Client: The target is a KaiB domain-containing protein from Gemmatimonadota: MTVRLVLYVAGDTPRSRSARATLEWLADGGAEAVETEVVDVVEAPERADAARILLTPTLVREEPLPQRRVVGDLRVGAQVAEALGLSRAPRPPTEQQP

The starting nanobody, numbered sequentially along its chain, is: QVQLVESGGGLVQAGDSLRLSCAASGRTSDFIAMGWFRQAPGKERERVASIDLSVDTTDYADSVKGRFTISRDNAKRTLYLQMNTLKPEDTAVYYCAAAYIYSNDYWGQGTQVTVSS

Computed backbone of the complex, before any changes:
Amino acid sequence: MTVRLVLYVAGDTPRSRSARATLEWLADGGAEAVETEVVDVVEAPERADAARILLTPTLVREEPLPQRRVVGDLRVGAQVAEALGLSRAPRPPTEQQP
Amino acid sequence: QVQLVESGGGLVQAGDSLRLSCAASGRTSDFIAMGWFRQAPGKERERVASIDLSVDTTDYADSVKGRFTISRDNAKRTLYLQMNTLKPEDTAVYYCAAAYIYSNDYWGQGTQVTVSS
């Protein structure tokens, strides 16, 4: 099943950069196929309003249902993954490739 | 049992001020964010103002900057929205909202603000 994640950020701040790094780690490290989107609420406020975003950054798992979200502090990727019900597969050693 | 109850709405004239209140009850000490949204007739809901409760920083929609102020009391149970220099386009139902870090948002029932010209 494909996981769909949408990250809401405001501009290019340290918090926004940290959240983007967490999103990339989540997309790269899991066993799940992950689709991602980043919405900058400064550029697309109507998207954030429709999603009821109260604070940025917010990371929303849109699929699978039910929706889950993590609000505010996204620096600890393992905690974010757990909250969103995502697994993270161990990375293979450099001499072993899939 | 988180409850959010808005009050302070009403009918005012353009240029007037109005103060909205949101009384929060239940497990309020774990909120990480609170804020105000509004929805005008025939329009999409929009964020008006929010506060990051972990560091007490505020953010405002461009349409209200300089006119509206979000704040809360020292007991951290009541959120306020001070609305100055009101315009007819501020007419909307105003909703209080709150969030925990790992949970869905909580919402009040809304309070009507009507600004006549």
């Amino acid at each position: 099943m494909t996981v769909r994640l949408v990250l809401y950020v405001a501009g290019d701040t340290p918090r926004s950069r940290s959240a983007r790094a967490t999103l990339e780690w989540l997309a790269d490290g899991g066993a799940e196929a992950v689709e991602t989107e980043v919405v900058d609420v400064v550029e697309a406020p109507e998207r954030a309003d429709a999603a009821r975003i109260l604070l940025t950054p917010t990371l929303v798992r849109e699929e699978p249902l039910p929706q889950r979200r993590v609000v505010g502090d996204l620096r600890v990727g393992a905690q974010v993954a757990e909250a969103l019900g995502l697994s993270r597969a161990p990375r293979p050693p450099t001499e072993q490739q899939p | 049992q988180v409850q959010l109850v808005e009050s302070g709405g009403g009918l005012v004239q353009a240029g007037d001020s109005l103060r909205l209140s949101c009384a929060a009850s239940g497990r309020t000490s774990d909120f990480i964010a609170m804020g105000w949204f509004r929805q005008a007739p025939g329009k999409e809901r929009e964020r008006v103002a929010s506060i990051d409760l972990s560091v007490d920083t505020t953010d405002y929609a461009d349409s209200v900057k300089g006119r509206f102020t979000i704040s809360r009391d020292n007991a951290k149970r009541t959120l306020y929205l001070q609305m100055n220099t009101l315009k007819p386009e501020d007419t909307a139902v105003y909703y209080c909202a709150a969030a925990y870090i790992y949970s869905n948002d909580y919402w009040g029932q809304g309070t009507q603000v009507t600004v006549s010209s």

Consultant: The structures and binding outcomes here are all computed predictions, with no measured affinities behind them.

Client: What does D52L do? Binder D52, in CDR2, forms a salt bridge with target R15 and rests against target L55.

Consultant: It is predicted to bind far worse, and no reliable complex emerges. Leucine may be too greasy for a spot beside an arginine. The starting design remains the parent.

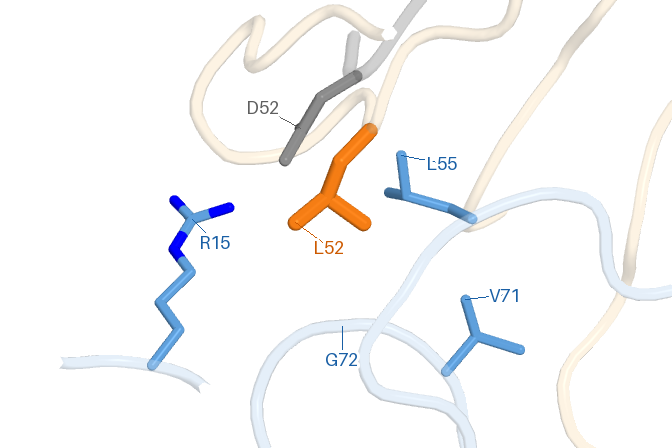
D52L is shown with target R15, L55, V71 and G72, with the old side chain gray, the new one orange and target residues blue. These views use one predicted model apiece and draw its polar contacts as dashes; the discussion ignores those that don't recur across predictions.

Client: How about S50D with Y100W? S50 in CDR2 lies against target L54 and hydrogen-bonds to its backbone, while Y100 in CDR3 grazes target V71.

Consultant: The pair is strongly disfavored by the calculation, leaving the binding mode uncertain. Burying a charge against L54 could be costly, but either substitution may be responsible.

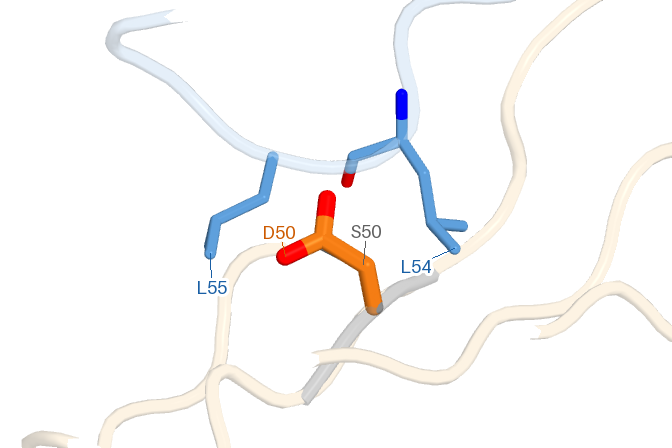
S50D is overlaid on the parent's pose, with target L54 and L55.

Client: And I101R? This CDR3 residue makes a backbone-to-backbone hydrogen bond with target V71.

Consultant: It outperforms the parent in silico and takes its place. The backbone bond survives, and R101 also lies against target D73 and hydrogen-bonds to its backbone. A long, positive side chain probably suits that acidic loop position.

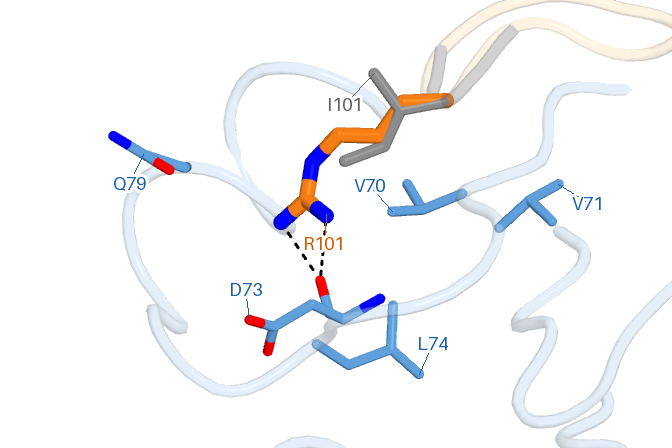
I101R is shown with target V70, V71, D73, L74 and Q79.

Client: What about A99V in CDR3, where the alanine only brushes target L54 and V71?

Consultant: Predicted binding is about the same, so the parent stays. Valine fits more closely against both, but binder A33 and S50 lose their packing on L54, and binder D105 loses its salt bridge to target R69. The gains and losses seem to cancel.

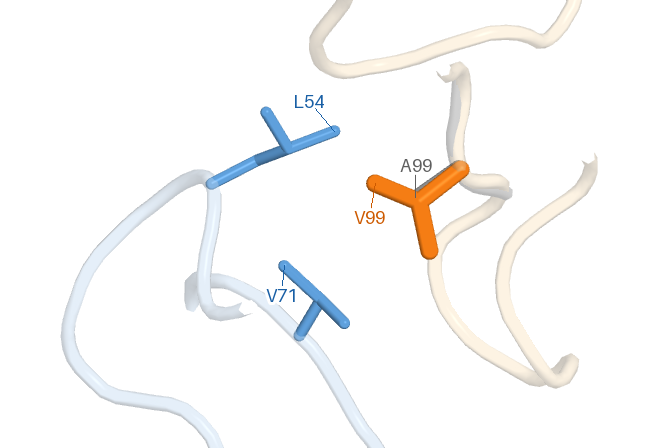
A99V is shown with target L54 and V71.

Client: Suppose I32T and G35R go into CDR1 together. I32 sits against target V71, and G35 has marginal contact with target L54.

Consultant: That variant is a far poorer predicted binder, with no dependable pose. Threonine offers less hydrophobic surface and arginine may not fit where glycine was, though their effects cannot be separated.

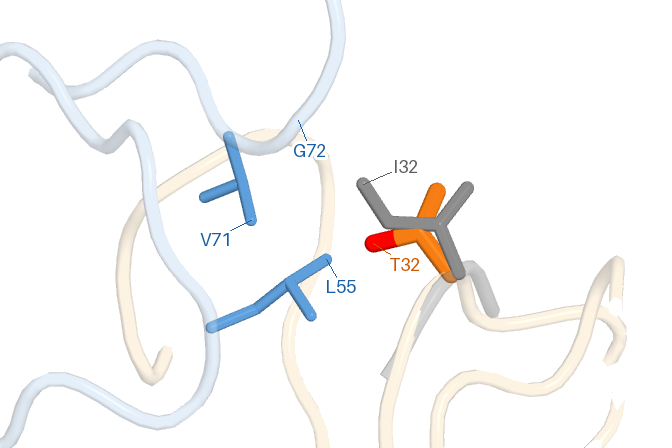
I32T is overlaid on the parent's pose, with target L55, V71 and G72.

Client: N104 in CDR3 hydrogen-bonds to the backbone of target Q67. What happens with N104P?

Consultant: The calculation rates it level with the parent, which is retained. Proline makes no lasting target contact, suggesting that this hydrogen bond contributes little.

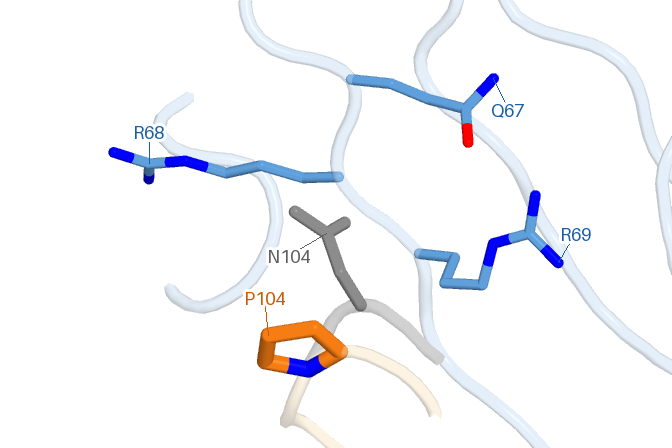
N104P is shown with target Q67, R68 and R69.

Client: How does G35D fare with D105E? G35 is just within reach of target L54, and D105 in CDR3 pairs with target R69.

Consultant: The combination underperforms badly in silico and yields no trustworthy complex. Glutamate preserves the charge at 105, so I suspect the aspartate near hydrophobic L54, but neither is isolated here.

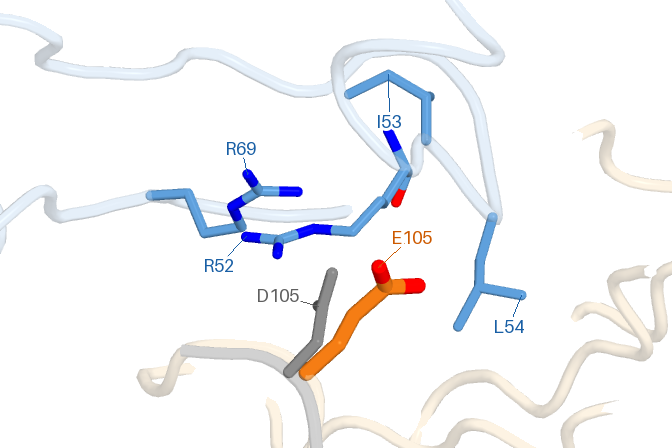
D105E is overlaid on the parent's pose, with target R52, I53, L54 and R69.

Client: And G35E alone, at that same glycine near target L54?

Consultant: It is predicted to bind much worse, without a convincing pose. One substitution here is enough, perhaps because there is no room for a side chain.

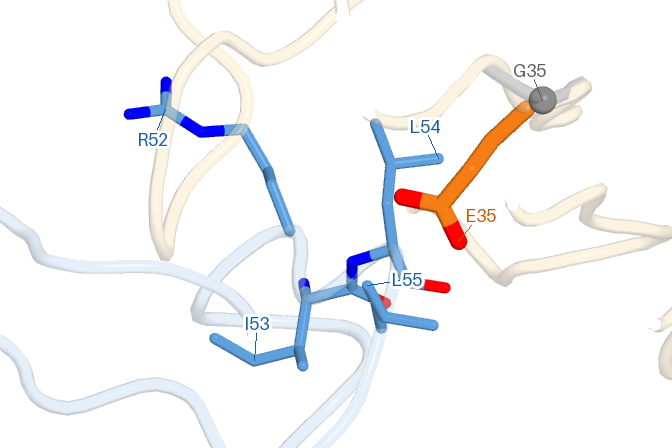
G35E is overlaid on the parent's pose, with target R52, I53, L54 and L55.

Client: A98 in CDR3 also skims target L54. What does A98L give?

Consultant: A poorer predicted binder. Leucine still hardly reaches L54, and neighboring binder A97 loses its packing there. The extra bulk may disturb the base of the loop.

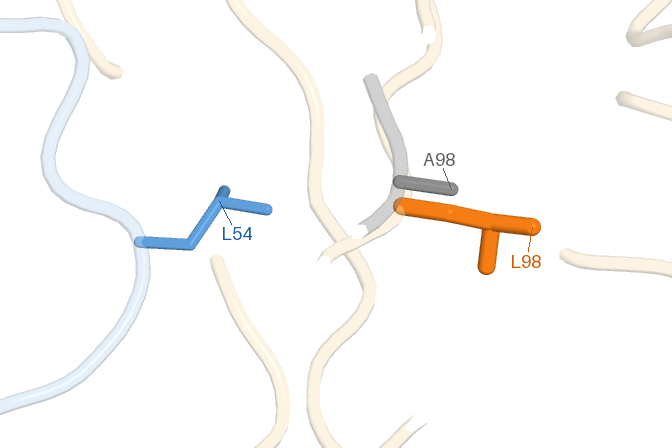
A98L is shown with target L54.

Client: What about S103R with D105A in CDR3? S103 lightly touches target R69, and D105 makes the salt bridge to it.

Consultant: The calculation disfavors this variant. R103 only grazes target R69 and V71, and A105 has no steady contact. Binder N104 gains a hydrogen bond to R69, but binder F37 loses its packing on target R52, S50 its packing on L54, and Y102 its hydrogen bond to Q79. The interface appears to loosen, though I cannot assign that to either substitution.

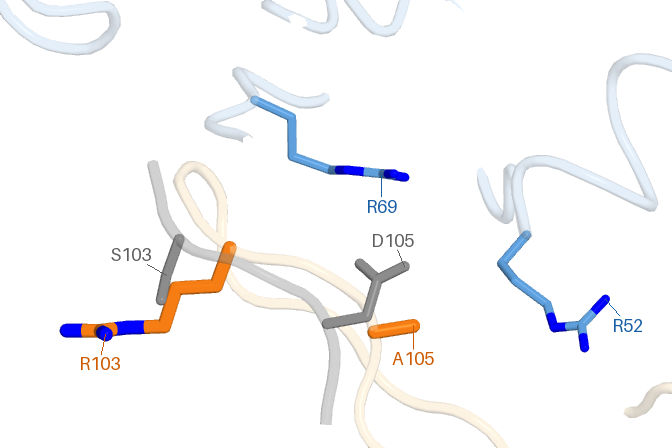
D105A and S103R are shown with target R52 and R69.

Client: Would G35W behave differently, putting an aromatic ring at the glycine near target L54?

Consultant: It too underperforms severely in silico, and its placement is unreliable. Tryptophan is uncharged, which points toward size as the problem.

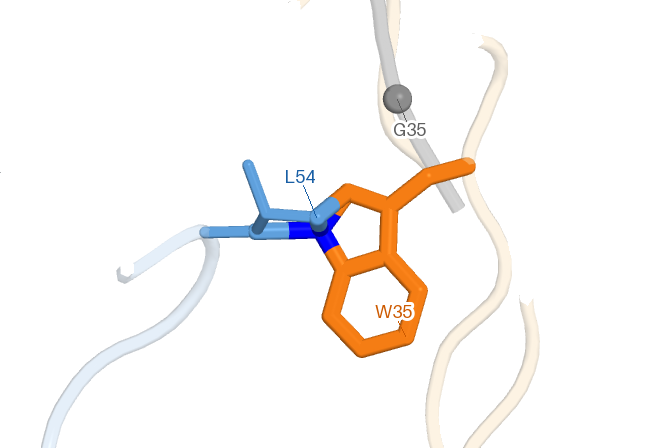
G35W is shown with target L54.

Client: And A97F? That alanine, at the start of CDR3, nestles against target L54.

Consultant: Predicted binding is far worse, with no credible complex. The ring probably crowds the space that L54 occupies.

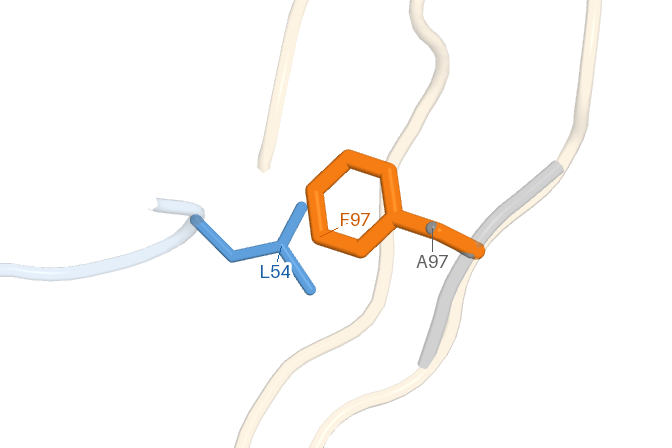
A97F is overlaid on the parent's pose, with target L54.

Client: How does I32M compare, given the isoleucine's packing against target V71?

Consultant: It is comparable in silico, and the parent is kept. Methionine trades that packing for glancing contacts with target L55, V71 and G72, suggesting some latitude among hydrophobic side chains here.

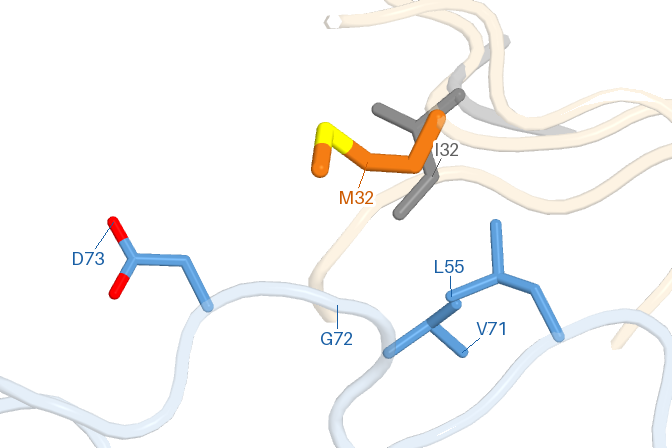
I32M is shown with target L55, V71, G72 and D73.

Client: What does D52Y do to the binder aspartate that pairs with target R15 and touches L55?

Consultant: The calculation heavily disfavors it. Tyrosine lies against both residues but cannot form the salt bridge, and binder Y102 loses its hydrogen bond to target Q79. As with leucine, the cause could be lost charge or added bulk.

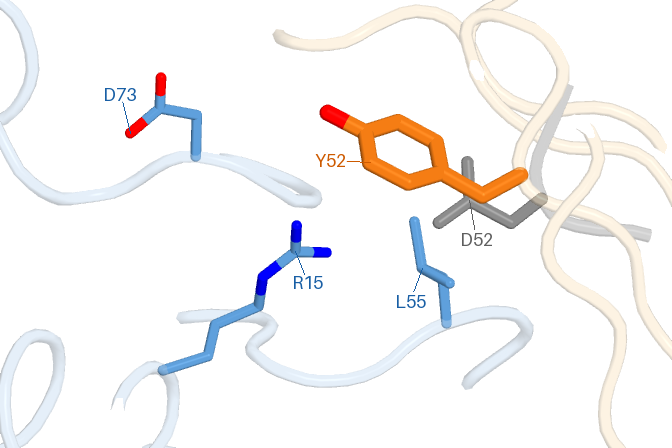
D52Y is shown with target R15, L55 and D73.

Client: A33 in CDR1 fits against target L54 and L55. What about A33L?

Consultant: This is a much poorer predicted binder, and no clear pose is found. Alanine likely fills the available space already.

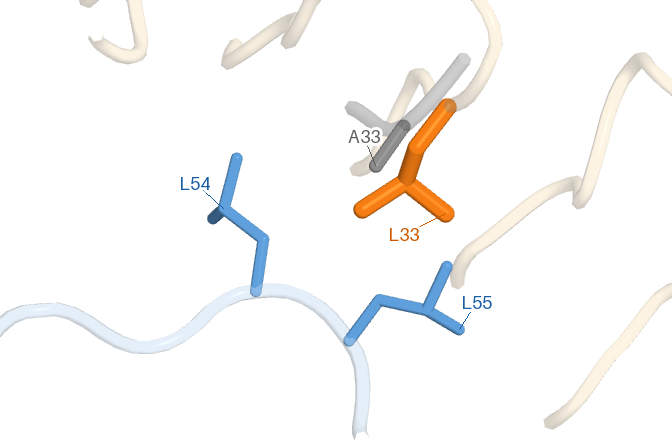
A33L is shown with target L54 and L55.

Client: What if I32L is combined with D105L? I32 contacts target V71, and D105 has its salt bridge to target R69.

Consultant: The variant is predicted to bind far better and becomes the parent, carrying R101 along. L32 packs against target L55 and V71, and L105 against target R52 and L54. Binder R45 gains a backbone hydrogen bond with target R52, R101 gains packing on V70, and N104 hydrogen-bonds to R69.

Besides the salt bridge at 105, the binder loses D52's bridge to R15, A97's packing on L54 and Y102's bond to Q79. Broader hydrophobic contact plausibly outweighs those losses, although neither leucine can take the credit alone.

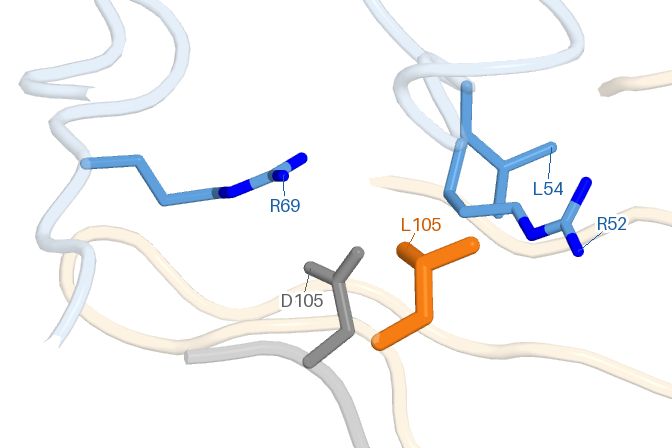
D105L is shown with target R52, L54 and R69.

Client: And Y100R, at the CDR3 tyrosine that just brushes target V71?

Consultant: It is favored by the calculation and is carried forward as the parent. Arginine also makes only faint contact with V71, so the contacts do not explain the gain.

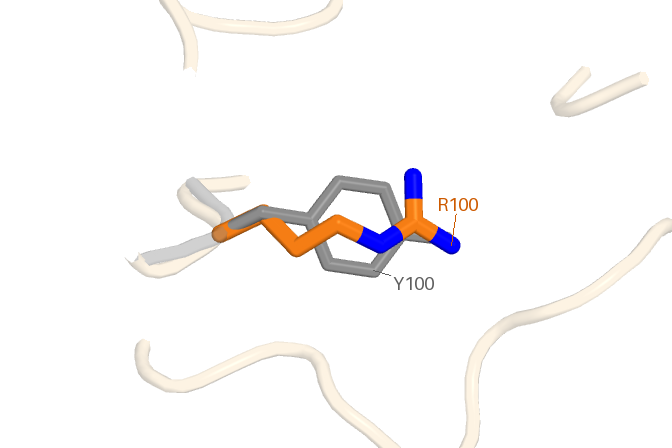
Y100R is shown with no target residue close enough to be drawn.

Client: In this parent, what does G35F do at the glycine bordering target L54?

Consultant: It is predicted to bind far worse, with no well-defined complex, and the parent stands. Every replacement tried here, charged or aromatic, has come with a large predicted loss, consistent with a lack of space.

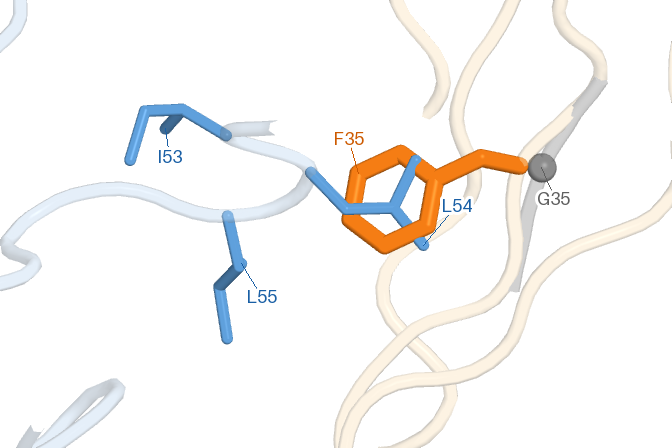
G35F is overlaid on the parent's pose, with target I53, L54 and L55.

Client: Which design is best overall?

Consultant: The one with I32L, Y100R, I101R and D105L, which far outperforms the start in silico and has a confidently modelled interface. Its sequence is: QVQLVESGGGLVQAGDSLRLSCAASGRTSDFLAMGWFRQAPGKERERVASIDLSVDTTDYADSVKGRFTISRDNAKRTLYLQMNTLKPEDTAVYYCAAARRYSNLYWGQGTQVTVSS

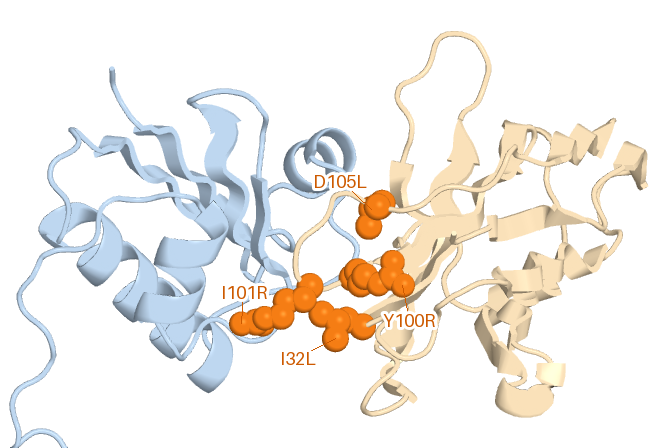
The final complex is shown with the target pale blue, the binder pale orange and the side chains that differ from the start as orange spheres.

Client: So what does this target want from a binder?

Consultant: The predictions favor a close, largely hydrophobic fit around target L54 and L55 in a loop, and V70 and V71 in a strand. Binder A33, F37, S50 and A99 surround L54, with G35 and A97 best left small. Leucines at 32 and 105 are favored as a pair, with L32 against target V71 and L105 joining framework F37 and W107 against target R52.

Along the strand, they favor arginine at binder 101, which keeps the backbone bond to V71 and reaches D73, with aromatic Y102 against target V70 and A83. Arginine at 100 helps for unclear reasons. Aspartate is preferred at binder 52, even though the final model lacks its salt bridge, while the bridge to target R69 can be traded away.

The calculations argue against replacing G35, enlarging A33, A97 or A98, and putting bulky hydrophobic residues at binder 52.